The starting design is an antibody Fv modelled against the ENTH domain of Epsin-2 from Saccharomyces cerevisiae. It sits across a target helix, the end of another, and the loops that follow them, with VH supplying most of the contacts.

Target: NMMKGYSSTQVLVRDATANDSRTPSIDTLDDLAQRSYDSVDFFEIMDMLDKRLNDKGKYWRHVAKSLTVLDYLVRFGSENCVLWCRENFYVIKTLREFRHENESGFDEGQIIRVKAKELVSLLNDEERLREER

Starting design: VH: QVQLVESGGGLIQPGGSLRLSCAASGFTFSDYSMSWVRQAPGKGLEWVSVIYDGGSTNYADSVKGRFTISRDNSKNTLYLQMNSLRAEDTAVYYCARMGFWGDKSGYWGQGTLVTVSS VL: QSALTQPPSASGSPGQSVTISCTGTSSDVGGFSYFSWYQQHPGKAPKLMIYEDDERASGVPDRFSGSKSGNTASLTVSGLQAEDEADYYCSSYDVRRGIFVFGGGTKLTVL

In silico complex, binder last:
């Protein structure tokens, strides 16, 4: 029960983007969105998401879940989340070409490409994004 | 087997224009970003431009405003329109599929020589 | 000038190991993505040797290995052979600028 140098925000982001079969809960996503309004929590959230968006193919769940969290934050979190995505737009755009197959040849990268395309589309449509917020 | 074949190089005077083509085969062309990379005689590799699978583009500062990358997915062909050519643009131009994440092979064509000289 | 710095030359005797470094200028988070290494023999197109920092490309012998520590990527060629004499380039994607970059290249000489 002892945190090994991680803040409660860092623990929450790590759990939401863990390399396992779980899906981040709406409660967790809402908590992260609320925390994104605090400047210290915001930077801790984005630092972890940035690292996990850039993970290797075998950690594709880190990448996929980080896109899920980021999409939620762009819609329901601080406006700084939108700004961060625009300042780091090339990371998101290149994930539309993320490739990874498991040992059986199954395309684990497809979900990442779909999520990246959807997020890029949202970020490029300022009128739609404003309406959804 | 992935194959990339460049064409359209040649001798041109400064200020001139030239259009390079790259014919691609052996993969689903429309799914991948494509790049142009050049190499001046006796010098190193210099990335020139990229076009993403969605059609957006980016350029090296040295060619911005003069070069335009484009693609025709129906013909599996990548293009580079080079305008206002300068002597320093003299190089072998390579068509390349450069990977980001998870792409375990980088594929390059044989190159086409562009010489910009009076 | 390239944002990736390589030594201009390296050398070794047959059977020895040689390591070529590639150092990025950025010290901040989100600078460069994963590093790739290309081998280029005279008159030939570059050939991918290493991708994702340490993964060998198809058909590349296991005596070629890659690693990364911080903003420095390394290519190690062990059991050096005459055919390894070539130019070697590191490459990465600058995620902040959305551009690919190449190192200046290292000429590897087998003595």
């Amino acid at each position: 029960n002892m945190m090994k140098g991680y803040s409660s925000t860092q623990v929450l982001v790590r759990d939401a983007t863990a390399n396992d079969s779980r899906t981040p809960s709406i409660d967790t996503l809402d908590d992260l969105a609320q925390r994104s309004y605090d400047s210290v929590d915001f930077f801790e959230i984005m630092d972890m998401l940035d690292k996990r968006l850039n993970d290797k193919g075998k950690y594709w769940r880190h990448v996929a879940k980080s896109l899920t969290v980021l999409d939620y934050l762009v819609r329901f979190g601080s406006e700084n989340c939108v700004l961060w995505c625009r300042e780091n737009f090339y990371v998101i755009k290149t994930l539309r070409e993320f490739r990874h197959e498991n040992e059986s040849g199954f395309d684990e990268g497809q979900i990442i490409r779909v999520k990246a395309k959807e997020l890029v589309s949202l970020l490029n449509d300022e009128e739609r994004l404003r309406e959804e917020r | 087997q992935v194959q990339l074949v460049e064409s359209g190089g040649g001798l041109i005077q400064p200020g001139g224009s030239l259009r390079l083509s790259c014919a691609a085969s052996g993969f689903t062309f429309s799914d991948y970003s494509m790049s142009w990379v050049r190499q001046a005689p006796g010098k190193g590799l210099e990335w020139v431009s990229v076009i993403y699978d969605g059609g957006s583009t980016n350029y090296a500062d040295s060619v911005k405003g003069r070069f335009t990358i484009s693609r025709d997915n129906s013909k599996n062909t990548l293009y580079l329109q080079m305008n206002s050519l300068r002597a320093e643009d003299t190089a072998v131009y390579y068509c390349a599929r450069m990977g980001f994440w998870g792409d375990k092979s980088g594929y390059w064509g044989q190159g086409t020589l562009v010489t910009v000289s009076s | 000038q390239s944002a990736l710095t390589q030594p201009p030359s390296a050398s070794g005797s047959p059977g020895q190991s040689v390591t070529i470094s590639c150092t990025g200028t950025s010290s901040d988070v989100g600078g460069f993505s994963y590093f790739s290494w290309y081998q280029q023999h005279p008159g030939k197109a570059p050939k991918l040797m290493i991708y994702e920092d340490d993964e060998r490309a198809s058909g590349v012998p296991d005596r070629f290995s890659g690693s990364k520590s911080g903003n420095t990527a390394s290519l190690t060629v062990s059991g050096l052979q005459a055919e390894d004499e070539a130019d070697y380039y590191c490459s990465s994607y600058d995620v902040r600028r959305g551009i690919f970059v190449f190192g200046g290249g290292t000429k590897l000489t087998v003595l």

Numbering is sequential along each chain. VH meets the target mainly between Tyr90 and Arg99, while VL covers target Asn54 to Lys56 and touches Val91 and Thr94. Every structure and shift in binding here is computed, not measured. Each round modifies the working design, the best one so far.

How would binding shift with VH p.Ser33Gln? The serine makes both backbone and side-chain hydrogen bonds with target Glu97. Binding is predicted to weaken, so serine stays. The variant cannot be placed reliably, but glutamine may be too long to recreate those bonds.

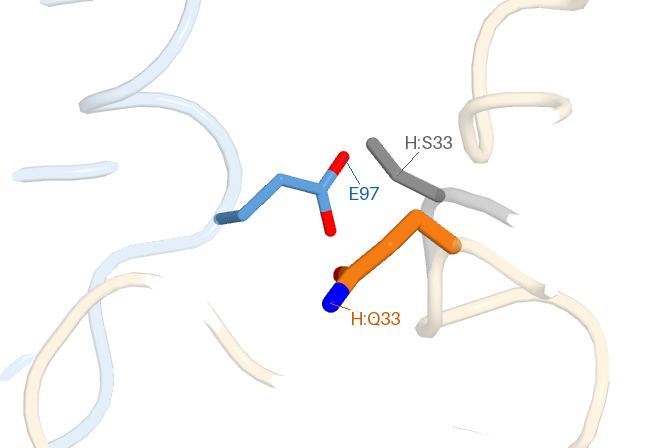
VH p.Ser33Gln beside target Glu97, with the old side chain gray, the new one orange and target residues blue. Each close-up shows one of several predicted models, with close polar atoms joined by dashes; the discussion ignores those that don't recur across predictions.

Does VH p.Asp53Lys + VL p.Gly98Lys bring stronger binding? The aspartate has a backbone hydrogen bond with target Glu97, despite their like charges, and the glycine grazes target Tyr90. No, predicted binding weakens, and both changes are dropped. With no dependable structure, neither lysine can be singled out as the cause.

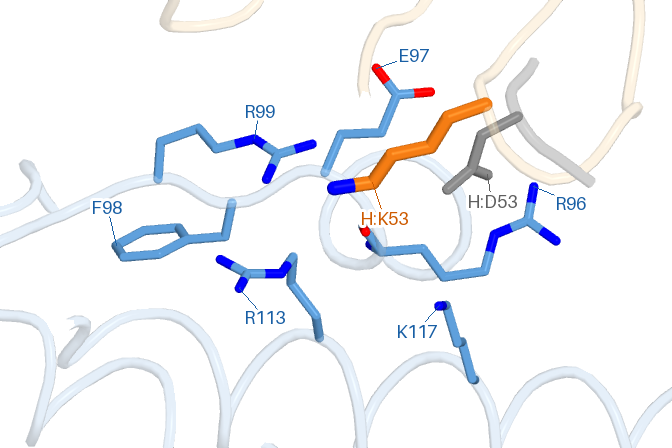
VH p.Asp53Lys laid onto the earlier pose, with target Arg96, Glu97, Phe98, Arg99, Arg113 and Lys117.

Is VH p.Phe100Tyr + VL p.Asp54Asn going to bind worse? The phenylalanine rests on target Thr94 and Glu97, and the aspartate forms a salt bridge with target Lys56. Yes, the prediction is worse, and the pair is set aside. The pose is uncertain; the added hydroxyl, the lost charge or both could be responsible.

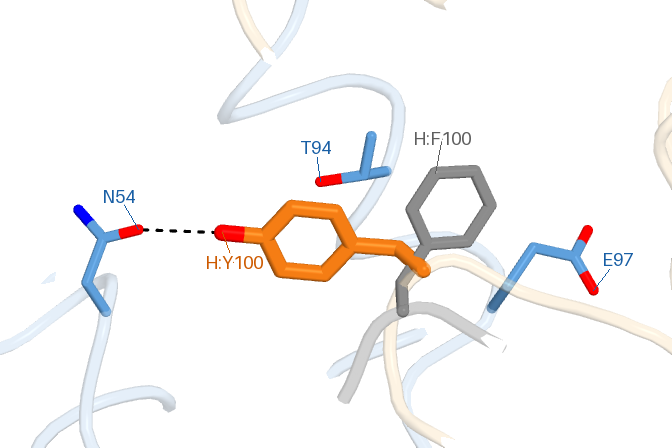
VH p.Phe100Tyr with target Asn54, Thr94 and Glu97.

What would VL p.Tyr93Phe do to binding? The tyrosine lies against target Thr94. Binding is predicted to strengthen, and the change enters the working design. Phenylalanine keeps that contact and adds target Tyr90, perhaps because a ring without the hydroxyl settles more easily against its aromatic neighbor.

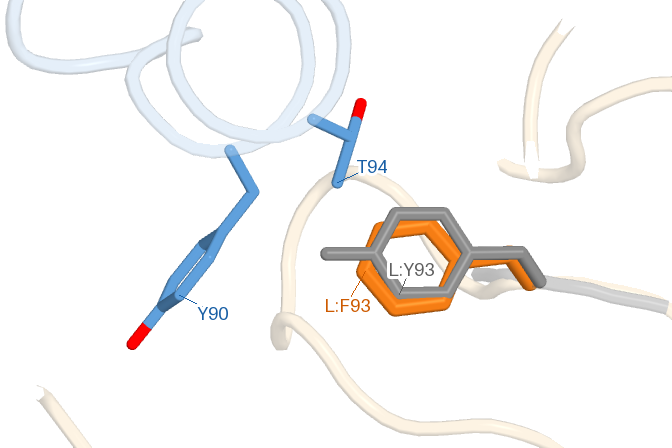
VL p.Tyr93Phe with target Tyr90 and Thr94.

Does VH p.Phe100Tyr alone, at the ring touching target Thr94 and Glu97, improve binding? No, predicted binding is far weaker, and phenylalanine remains. No trustworthy pose emerges, but the only addition is a hydroxyl, which suggests that this spot lacks either the room or a hydrogen-bond partner for it.

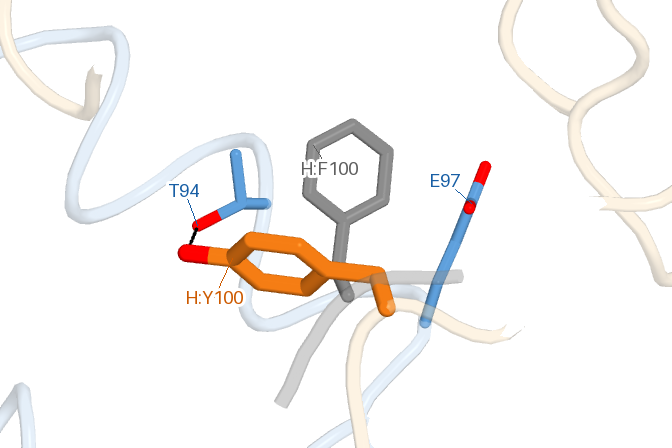
VH p.Phe100Tyr with target Thr94 and Glu97.

Will VL p.Val95Tyr, replacing a valine that leans on target Val91, bind worse? No, it is expected to bind about equally, and it is not adopted in this round. Tyrosine touches the same target residue, so its extra bulk apparently finds little to do here.

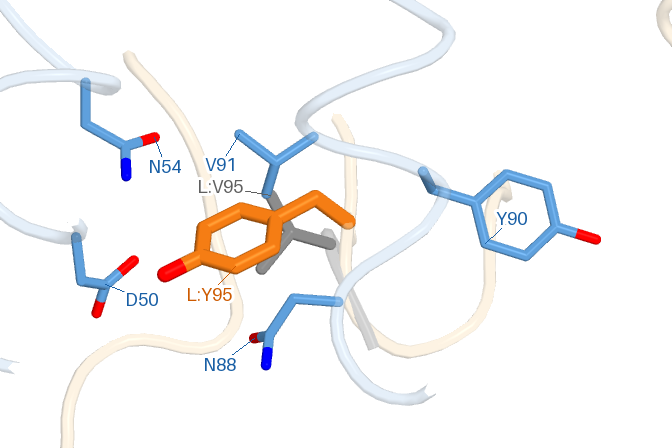
VL p.Val95Tyr with target Asp50, Asn54, Asn88, Tyr90 and Val91.

How would binding respond to VH p.Ser33Gly, at the serine hydrogen-bonded to target Glu97? It is predicted to weaken sharply, so serine stays. The variant's placement is unclear, but glycine removes the hydroxyl and may loosen the loop. Together with the glutamine result, this points to a need for a short polar side chain.

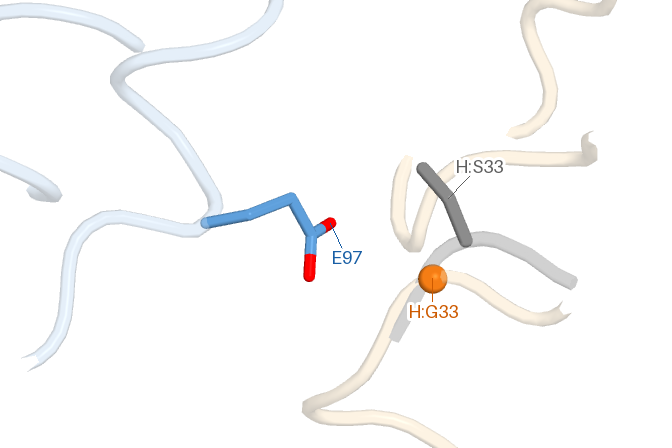
VH p.Ser33Gly with target Glu97.

Does VH p.Trp101Arg tighten binding? The tryptophan covers target Asn54, Thr94, Leu95 and Phe98, hydrogen-bonds to Thr94, and pairs backbone to backbone with Arg99. Yes, stronger binding is predicted, and arginine is kept. It retains the contacts with target Asn54, Phe98 and Arg99 and adds hydrogen bonds to the backbone of target Leu53 and Asp55. Carbonyls at a helix end suit a long, positive donor, which may outweigh both the reduced packing and the loss of VH Ser56's bond to target Lys93.

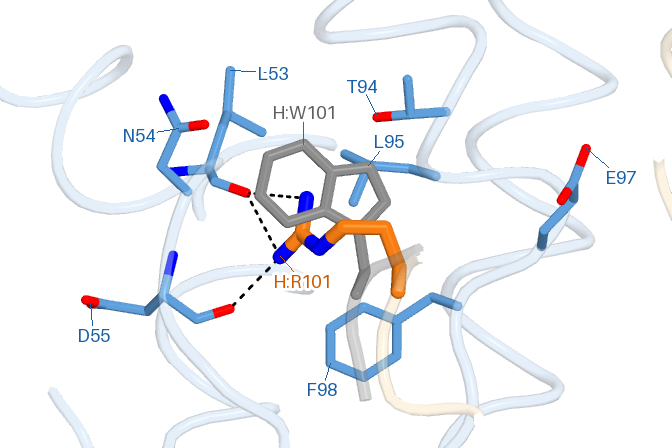
VH p.Trp101Arg with target Leu53, Asn54, Asp55, Thr94, Leu95 and Phe98.

Is VL p.Tyr34His going to bind worse? In the working design, the tyrosine touches and hydrogen-bonds to target Asn54. No, it is predicted to bind better, and it carries forward. Histidine bonds to the backbone of target Asn54 and meets Lys56. Elsewhere, VH Ser56 regains its bond, and VL Arg96 gains a salt bridge to target Asp50 and a hydrogen bond to target Asn88. The smaller ring may let the whole Fv seat more comfortably.

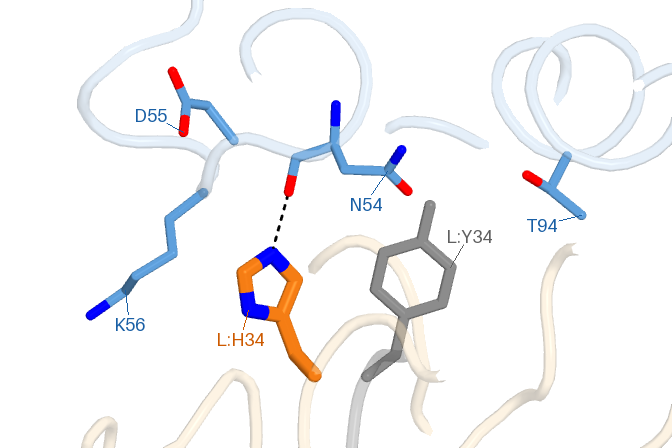
VL p.Tyr34His with target Asn54, Asp55, Lys56 and Thr94.

How would binding move with VH p.Gly54Asp + VL p.Val95Tyr? The glycine only brushes target Arg96, and the valine contacts target Val91. Modelled binding strengthens, and both changes are kept. The aspartate forms salt bridges with target Lys93 and Arg96, while the tyrosine spreads over target Tyr90, Val91 and Thr94. VL Arg96 gives up its recent contacts, and VH Asp31 loses a backbone bond to target Arg99. Since the tyrosine alone was neutral in an earlier design, charge pairing is the likelier explanation, though the aspartate is not tested alone.

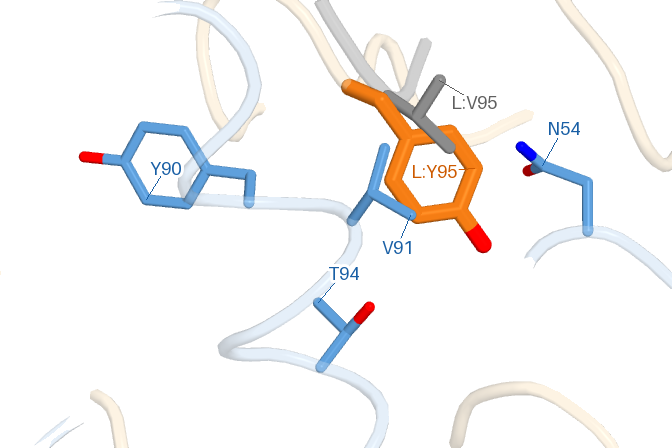
VL p.Val95Tyr with target Asn54, Tyr90, Val91 and Thr94.

Does VL p.Tyr95Asp, replacing the ring that spans target Tyr90, Val91 and Thr94, bring stronger binding? No, predicted binding roughly matches the working design, which keeps tyrosine. Aspartate reaches only target Val91, and VL Glu52 loses its packing against target Lys56. The ring's wider coverage seems to count for little.

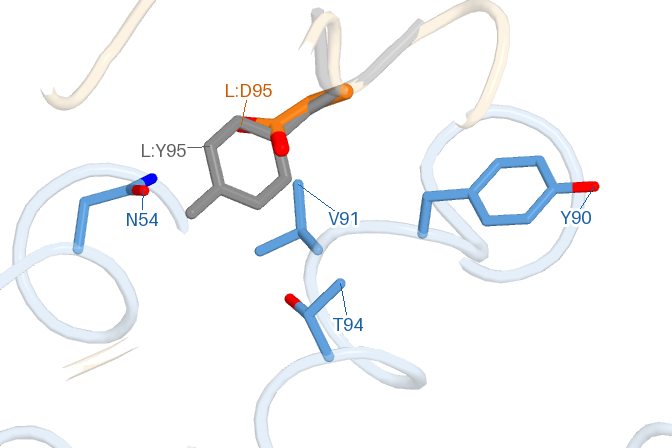
VL p.Tyr95Asp with target Asn54, Tyr90, Val91 and Thr94.

Will VH p.Asp54Tyr, at the aspartate bridging target Lys93 and Arg96, bind worse? Yes, computed binding weakens, and aspartate stays. Tyrosine lies against both residues but cannot balance their charge. Nearby contacts also rearrange: among other shifts, VH Asp53 trades a salt bridge with target Arg96 for contacts with Glu97, and VH Arg101 loses its bond to target Asp55. This basic patch appears to reward charge over bulk.

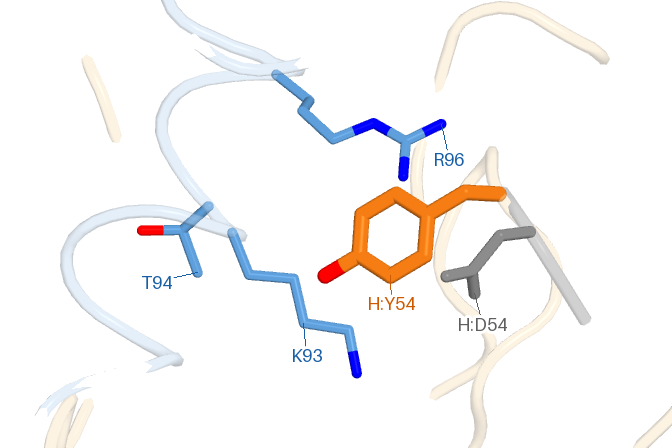
VH p.Asp54Tyr with target Lys93, Thr94 and Arg96.

What would happen with VL p.Tyr95Glu, again at the ring over target Tyr90, Val91 and Thr94? Predicted binding hardly shifts, so the working design stands. Glutamate contacts just target Val91, and its charge may be tolerated because it can remain in water.

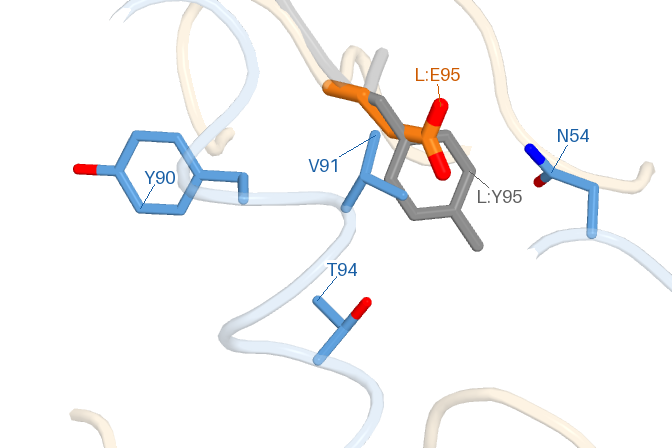
VL p.Tyr95Glu with target Asn54, Tyr90, Val91 and Thr94.

Does VL p.Tyr95Ile, exchanging that same ring for a branched hydrophobic group, strengthen binding? No, the prediction is about level, and tyrosine remains. Isoleucine touches only target Val91, while VL Arg96 recovers its links to target Asp50 and Asn88. These differences may cancel out or simply matter little.

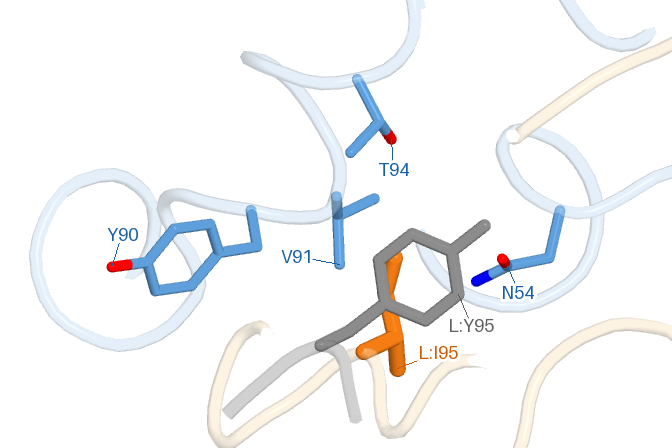
VL p.Tyr95Ile with target Asn54, Tyr90, Val91 and Thr94.

Is VL p.Gly98Ala, at the glycine skimming target Tyr90, going to bind worse? No, about equal binding is expected, and glycine is retained. Alanine does rest against target Tyr90, but one methyl group probably buries too little surface to register.

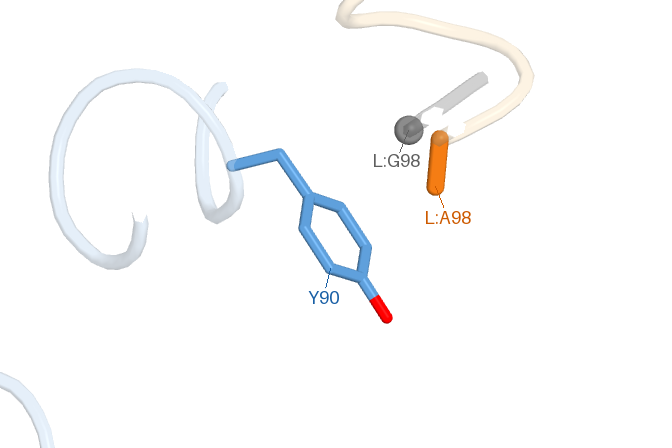
VL p.Gly98Ala with target Tyr90.

The best design overall carries VH p.Gly54Asp + VH p.Trp101Arg + VL p.Tyr34His + VL p.Tyr93Phe + VL p.Val95Tyr. It is predicted to bind far better than the start, and its interface is modelled with confidence.

Final design: VH: QVQLVESGGGLIQPGGSLRLSCAASGFTFSDYSMSWVRQAPGKGLEWVSVIYDDGSTNYADSVKGRFTISRDNSKNTLYLQMNSLRAEDTAVYYCARMGFRGDKSGYWGQGTLVTVSS VL: QSALTQPPSASGSPGQSVTISCTGTSSDVGGFSHFSWYQQHPGKAPKLMIYEDDERASGVPDRFSGSKSGNTASLTVSGLQAEDEADYYCSSFDYRRGIFVFGGGTKLTVL

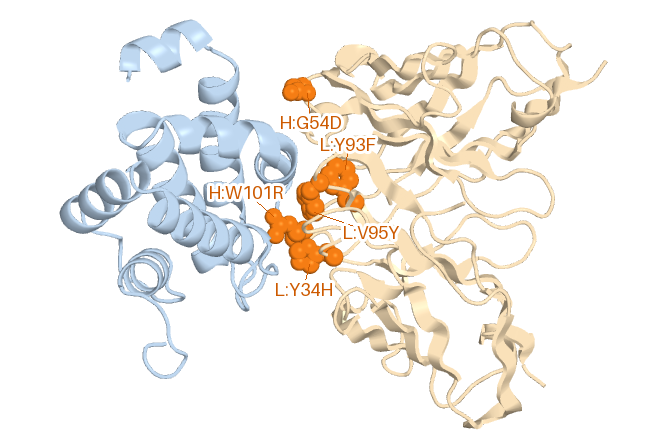
The final complex, with the target pale blue, the binder pale orange and side chains that differ from the start as orange spheres.

For this target, the predictions favor matched polar contacts around a snug aromatic center. VH Phe100 and VL Phe93, both against target Thr94, do better without a hydroxyl. Around them, the preferred choices are serine at VH 33 for target Glu97, an acid at VH 54 for target Lys93 and Arg96, and donors such as VH Arg101 and VL His34 for the target backbone from Leu53 to Asp55. Acidic VL residues also flank target Lys56, though their contribution is not isolated.

VL 95 accepts aromatic, branched or acidic side chains, and VL 98 tolerates alanine. The predictions argue against glutamine or glycine at VH 33, tyrosine at VH 100 or VH 54, and lysines introduced together at VH 53 and VL 98.